# Working a three-helix minibinder against the TfoX N-terminal domain

This site poses a mixed chemical problem. Greasy side chains lie beside several arginines and stretches of exposed backbone, so a binder must bury hydrophobic surface while giving the positive charges and backbone polar groups suitable partners. The target is the TfoX N-terminal domain-containing protein from Sandaracinus amylolyticus. The binder is a 94-residue minibinder with three helices.

Target sequence: MAIDEALAAQVRAALADASHVREVKMFGGLGFVLNGHMVAASSDRGLLVRVGEPGEAEALAKPGAHPMVMNGRTMRGFVRVTGALDARSVESWLRLARVFVETLPAKESGAGSKRRRATR

Starting binder sequence: DHEEIIKRLQERQEELKKVFRDFLRSLARAISDSDGGDSDEDREFYKDMKKEMKKFERIFKKIIRKAAKKGDEKKEEAEEAAEELLAMFFFFLP

The predicted pose of the binder on its target:
Amino acid sequence: MAIDEALAAQVRAALADASHVREVKMFGGLGFVLNGHMVAASSDRGLLVRVGEPGEAEALAKPGAHPMVMNGRTMRGFVRVTGALDARSVESWLRLARVFVETLPAKESGAGSKRRRATR
Amino acid sequence: DHEEIIKRLQERQEELKKVFRDFLRSLARAISDSDGGDSDEDREFYKDMKKEMKKFERIFKKIIRKAAKKGDEKKEEAEEAAEELLAMFFFFLP
Repeated sequence: MAIDEALAAQVRAALADASHVREVKMFGGLGFVLNGHMVAASSDRGLLVRVGEPGEAEALAKPGAHPMVMNGRTMRGFVRVTGALDARSVESWLRLARVFVETLPAKESGAGSKRRRATR
Repeated sequence: DHEEIIKRLQERQEELKKVFRDFLRSLARAISDSDGGDSDEDREFYKDMKKEMKKFERIFKKIIRKAAKKGDEKKEEAEEAAEELLAMFFFFLP
């Protein structure tokens, strides 16, 4: 349970042109929130991406992809990525996740900061 | 419809509580079984994890209360927030 600084830097790079990205640290890992929606998480255990249910089958066909399982149940639209993660592969994963997440209406994350972010 | 959203959130809350309890119990056992390692650092780690888990439980409880008080839009927003939070939690914990 630790931040993988190299992986986190790669995710940041993949989100560099996105607006309203926030990072949330918890349990020794790092979560990435785009327009109030979780888009990815990273740790020394790999990468988690939110690709959404429509893109899930395509995502799971990629190398190192696994369903995100919670207590015996699959969490729909979430994919856990293990194995070799380089800048190219991380960028590819984040592109897939952003295609889904950026189609969602911008939302507050439900955190205490209820700021009216720039509307698009 | 929105009664089902509340029911699902409560079920996820109970799952979360069980996972927290099991994880803390396993951690306490591992610390107790270690042969005199850095017991102060191990105890501090346990304490920090317990604090984070309590904070996580409070956030989840607020999500449930939000879903219970407002209209259907807030219930769907609450369920999405809960799913995101749970996904990160289960991803970060071993």

On the target, M26, F27, L30, L47, L48, M70 and F78 supply much of the greasy surface, while R45, R50, R73 and R80 supply positive charge. In the starting model, the binder's helix 3 covered the most ground, ending in a run of phenylalanines. Helix 2 sat over F27, and helix 1 lay near R73. The structures and the binding effects below are all computed; plausible as they may be, none has been measured.

## Helix 2 and the phenylalanine run

Round 1 combined two changes, E52D and F91R. Binder E52, on helix 2, used its side chain to hydrogen-bond the backbone of target F27 and also lay against that residue. Binder F91, on helix 3, filled a pocket lined by target A41, S42, G46, L47, L48, M68 and R80. Predicted binding change for the pair: a decrease. The parent stayed as it was. Neither new side chain settled into a reliable modelled position. Arginine's charge probably suits that largely greasy pocket poorly, but the pair cannot show how much each change contributed.

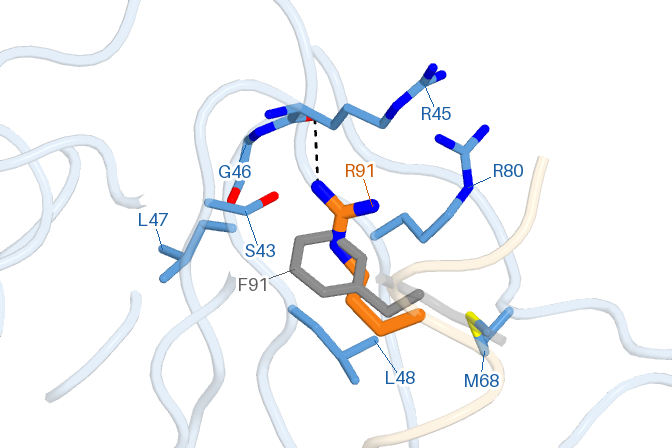
Close-up of F91R, with the old side chain gray, the new one orange and target residues S43, R45, G46, L47, L48, M68 and R80 blue. These views use one predicted model apiece and draw its polar contacts as dashes; the discussion ignores those that don't recur across predictions.

## The outer face of helix 3

Round 2 tested E83R. Binder E83 made only glancing contact with target M75 and F78. Relative to the parent, the change was predicted to leave complex formation about the same, and it was not carried forward. R83's side chain hydrogen-bonded the backbone of target R76, while binder E80 lost its hydrogen bond to target H37. One polar contact gained and another lost may roughly offset each other.

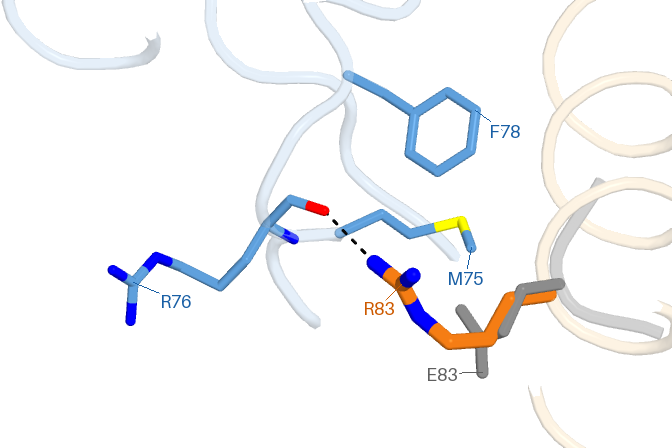
Close-up of E83R with target residues M75, R76 and F78.

Round 3 paired E80D with F90H. Binder E80 hydrogen-bonded target H37 and formed a salt bridge with R50; binder F90 lay against M70 and N71. With both changes introduced, the predicted affinity for the target rose, and the double variant became the new parent. D80 kept both of the old contacts and added a salt bridge to target K107. H90 rested on M68 and M70, and its side chain hydrogen-bonded the backbone of V69. Histidine can offer both a flat ring and polarity, which may suit this edge, but the two changes were never separated.

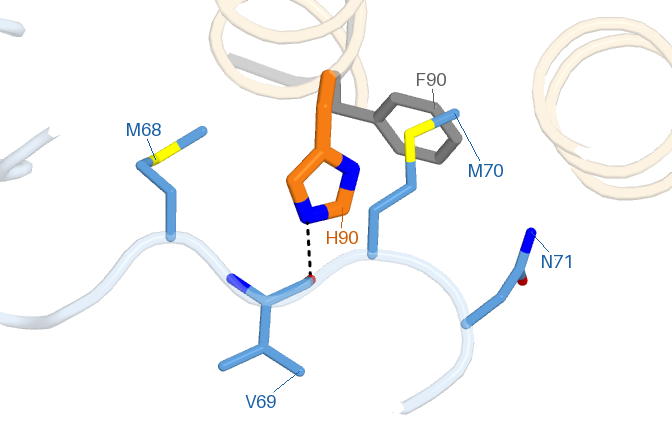
Close-up of F90H with target residues M68, V69, M70 and N71.

## Helix 2, near the target's first residue

Round 4 made the change F45Y. Binder F45, on helix 2, only grazed target M1. The consequence predicted for this change was much improved binding, so Y45 joined the parent. Y45 now lay firmly against M1. Elsewhere, binder F20 gained contact with F27, and both E52 and F89 reached M26. Tyrosine's slightly larger, more polar ring may suit this edge, though one modest local contact does not fully explain so large a predicted gain.

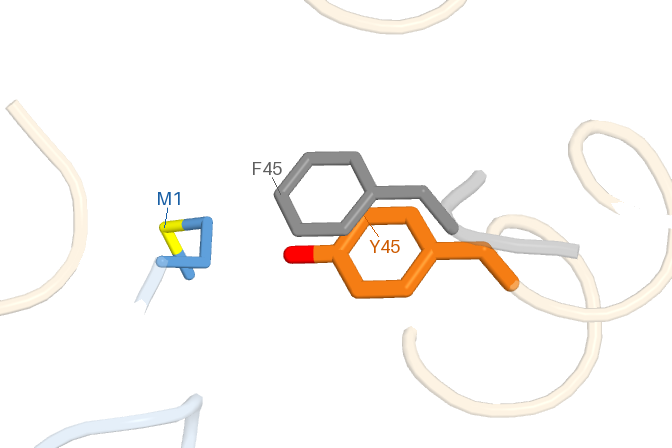
Close-up of F45Y with target residue M1.

Round 5 returned to helix 2 with E52M. In the current parent, E52 touched target M26 and F27, and its side chain hydrogen-bonded F27's backbone. The predicted call on E52M: far worse. The parent was kept. M52 still covered F27, but the hydrogen bond and the M26 contact were gone. Methionine's side chain is greasy and could not replace the polar link, a likely part of the loss.

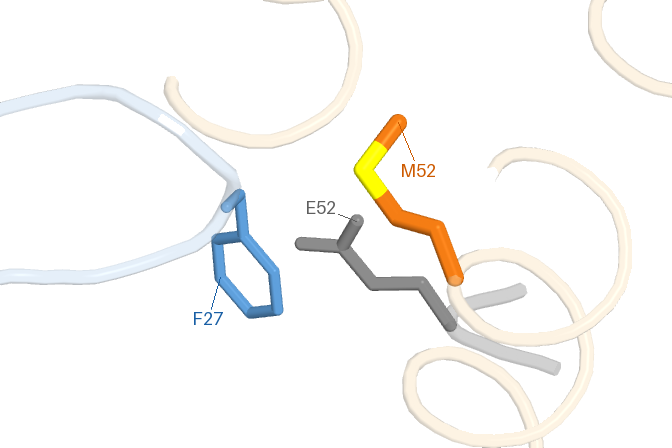
Close-up of E52M with target residue F27, the old binder laid onto the new pose.

Round 6 combined E83W and F91M on helix 3. By now E83 formed a salt bridge with target R73 and rested on M75 and F78, while F91 occupied its pocket among A41, S42, G46, L47, L48 and R80. Predicted binding change for the pair: a large decrease. Both changes were dropped. The model gave no dependable placement for W83 or M91. Tryptophan cannot keep a salt bridge and methionine lacks an aromatic ring, so either change could have contributed.

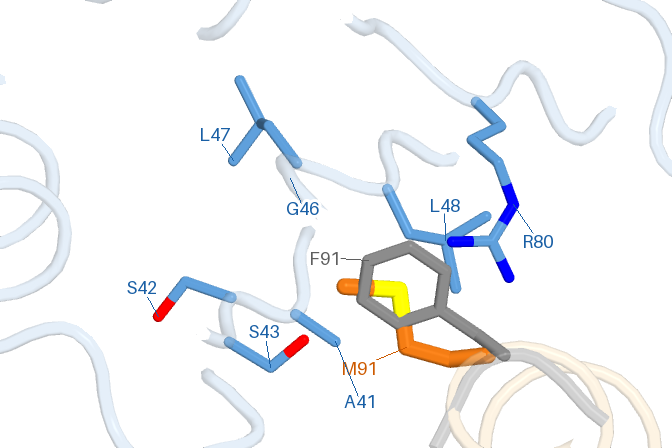
Close-up of F91M with target residues A41, S42, S43, G46, L47, L48 and R80.

## Helix 1, beside R73 and N71

Round 7 tested R12L. Binder R12 lay along target R73 despite their matching positive charges. Relative to the parent, R12L was predicted to disfavor complex formation strongly, and R12 was retained. L12 made only slight contact with M70 and R73, and binder K18 and V19 lost their contacts with N71 and M70. Leucine is shorter than arginine, so lost reach may have outweighed any relief from the like charges.

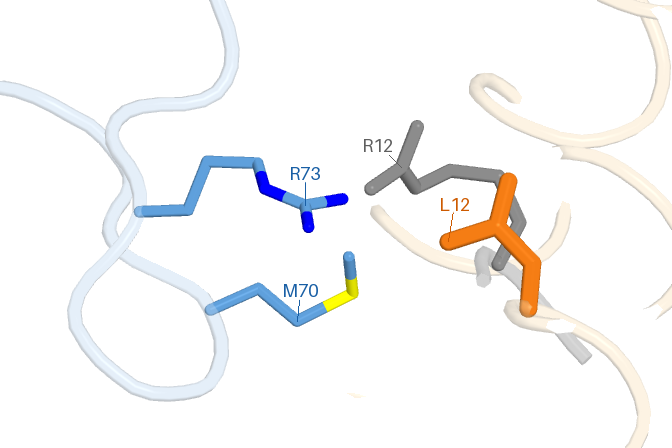
Close-up of R12L with target residues M70 and R73.

Round 8 made a conservative swap, K18R. Binder K18 rested against target N71. With R18 introduced, the predicted affinity fell sharply, and the parent stood. R18 held no lasting contact with the target, and binder V19, F89 and H90 lost contacts with M70, M26 and M68 respectively. The charge was unchanged, so arginine's bulkier end group may be what fits poorly here.

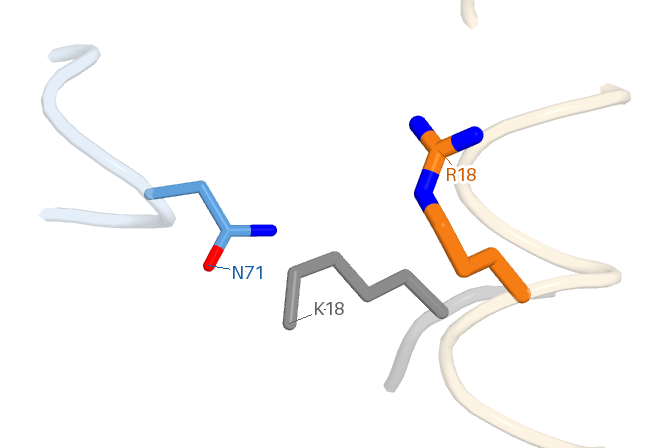
Close-up of K18R with target residue N71.

## Finer changes at helices 2 and 3

Round 9 tested E52D on its own. E52 still bridged M26 and F27, with its side chain hydrogen-bonded to F27's backbone. The predicted consequence of this change was worse binding, so E52 stayed. D52 preserved every one of those contacts. The differences lay on helix 1, where R12, E15 and K18 lost packing against R73, M70 and N71, although E15 gained a hydrogen bond to N71. Aspartate's shorter side chain may have shifted how the helices sit, but the local contacts do not explain the result.

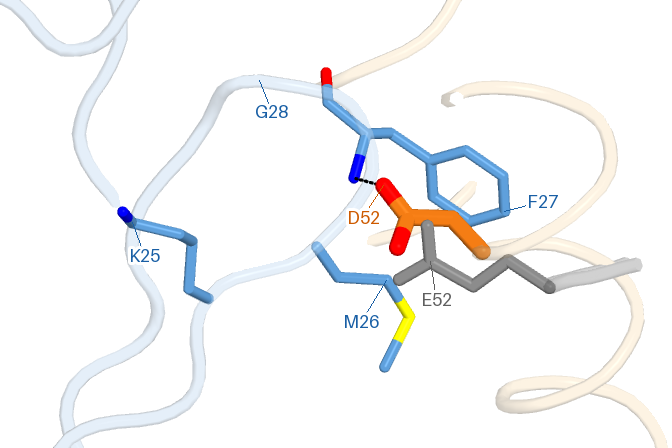
Close-up of E52D with target residues K25, M26, F27 and G28.

Round 10 tested M88Y. Binder M88, on helix 3, nestled against target M26 and M38. The predicted call on M88Y: worse. M88 remained in the parent. Y88 actually touched more of the target, adding G31 and A41 and a side-chain hydrogen bond to the backbone of F32. Meanwhile, binder E84 lost packing on H37 and A87 lost its contact with M75. The larger tyrosine may have disturbed these neighbors.

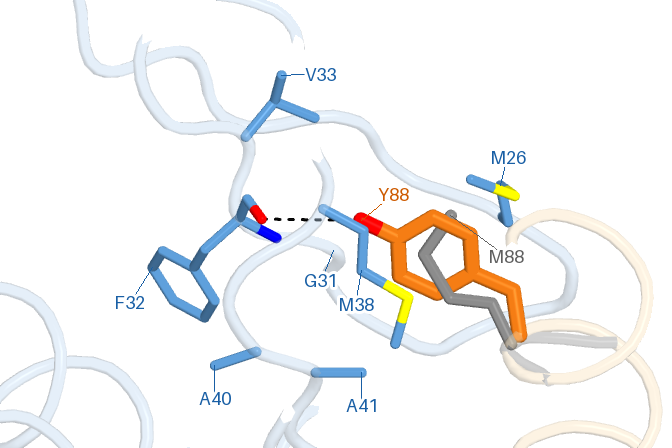
Close-up of M88Y with target residues M26, G31, F32, V33, M38, A40 and A41.

Round 11 tried E52N, again replacing the glutamate that touched M26 and F27 and hydrogen-bonded F27's backbone. Predicted binding change: a large decrease. The parent was unchanged. N52 kept only its packing on F27, and binder K18, V19 and E83 lost contacts with N71, M70 and M75. Asparagine is polar but shorter and uncharged, and in this model it did not recover the backbone hydrogen bond.

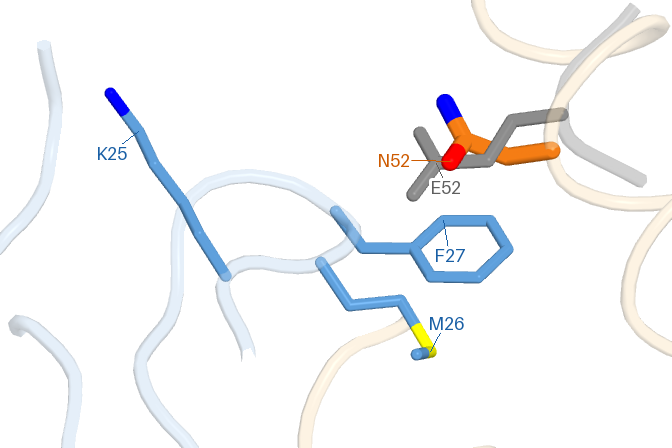
Close-up of E52N with target residues K25, M26 and F27.

## The C-terminal tip

Round 12 changed the binder's last residue, P94S. P94 lay against target R45. Relative to the parent, P94S was predicted to favor complex formation, and it was carried forward. S94 hydrogen-bonded R45 through its own backbone. Serine is smaller than proline and its backbone is less constrained, which may have made that contact easier.

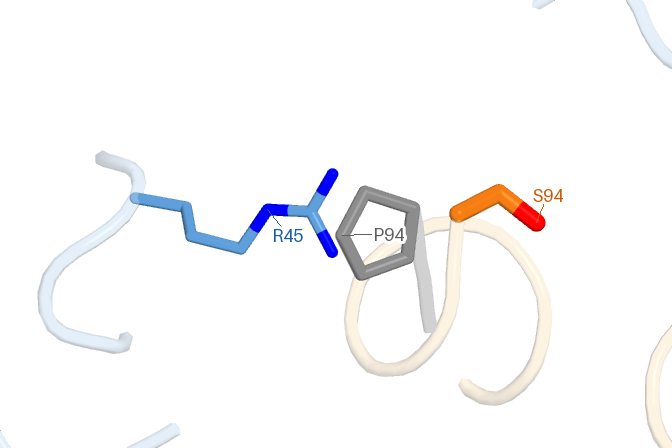
Close-up of P94S with target residue R45.

## Helix 3 again, then helix 1

Round 13 repeated E83R in the updated parent, where E83 had a salt bridge with target R73 and packing on M75 and F78. With R83 in place, the predicted affinity fell by a large margin, and E83 was kept. R83's side chain again hydrogen-bonded the backbone of R76, but it now sat near the like-charged R50. In round 2, E83 had no salt bridge to lose; here it did, which may be why the same change fared so differently.

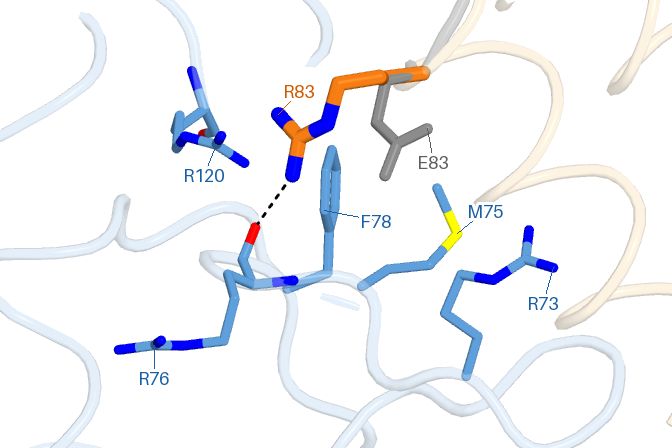
Close-up of E83R with target residues R73, M75, R76, F78 and R120.

Round 14 combined E73L and F91I. Binder E73 had no steady contact with the target, whereas F91 filled the pocket formed by A41, S42, G46, L47 and L48. The predicted consequence for the pair was far worse binding, and neither change was kept. Neither L73 nor I91 had a trustworthy modelled position. Isoleucine is greasy but not aromatic, and may fill the pocket less well.

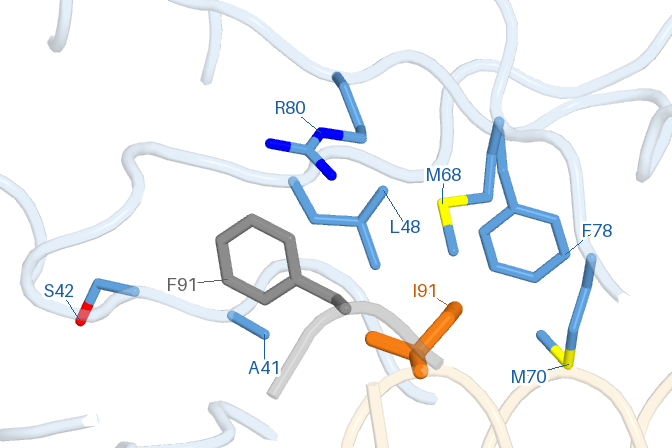
Close-up of F91I from the paired change, with target residues A41, S42, L48, M68, M70, F78 and R80.

Round 15 tested F91I alone, against the same five pocket residues. The predicted call: far worse. F91 stayed. I91 again had no settled placement. This change was therefore enough by itself to produce a large predicted loss, consistent with a need for the aromatic ring, while the effect of E73L remained unknown.

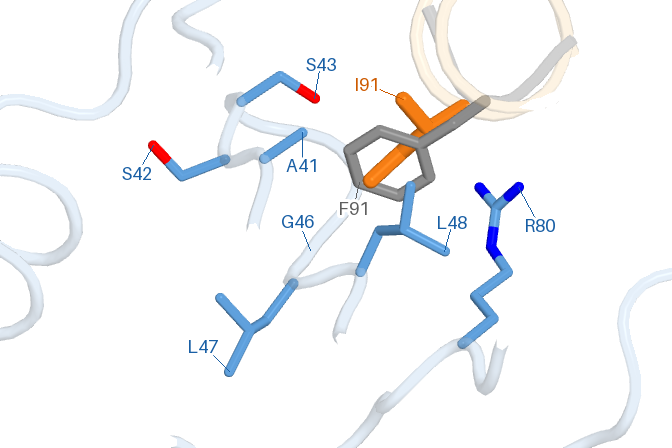
Close-up of F91I as a single change, with target residues A41, S42, S43, G46, L47, L48 and R80.

Round 16 tested V19D on helix 1. Binder V19 rested on target M70. Predicted binding change: a large decrease. V19 was retained. D19 hydrogen-bonded N71 but gave up M70, and binder E15, K18 and F20 lost packing on M70, N71 and F27. A charged side chain probably suits the greasy methionine less well than valine does.

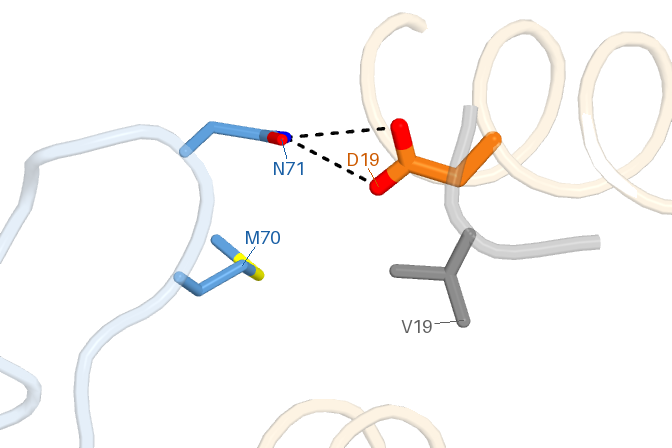
Close-up of V19D with target residues M70 and N71.

## The design that stood at the end

The best design was the round 12 parent, carrying E80D, F90H, F45Y and P94S. It was predicted to bind far better than the starting binder.

Final binder sequence: DHEEIIKRLQERQEELKKVFRDFLRSLARAISDSDGGDSDEDREYYKDMKKEMKKFERIFKKIIRKAAKKGDEKKEEAEDAAEELLAMFHFFLS

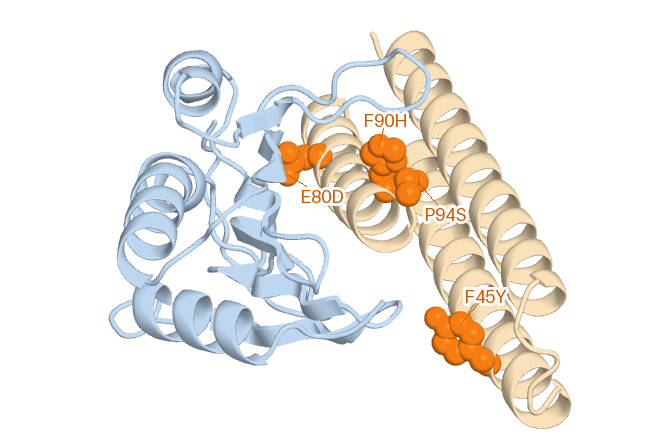
The whole final complex, with the target pale blue, the binder pale orange and the side chains that differ from the start shown as orange spheres.

## What this target wants from a binder

The predictions favor a large aromatic side chain at position 91, in the pocket around A41, L47 and L48. Isoleucine alone fared far worse; arginine and methionine were tried only alongside other changes, so their separate effects are uncertain. At 52 they favor glutamate, which touches M26 and F27 and hydrogen-bonds F27's backbone. Aspartate, asparagine and methionine all ranked lower, so polarity or charge alone is not enough.

Near R73, they favor an acid at 83 once its salt bridge has formed, and the long arginine at 12 even though the charges match. They also favor lysine at 18 beside N71, a small greasy residue at 19 against M70, and methionine at 88 between M26 and M38. Tyrosine at 45, near M1, and serine at 94, near R45, were each favored as single changes. Aspartate at 80 and histidine at 90 were favored only as a pair.

What to avoid, on these predictions, is replacing F91 with a non-aromatic residue, placing a charge against M70, or trading away E83's salt bridge. Nor should new contacts be taken as proof of improvement: M88Y gained several and still ranked worse.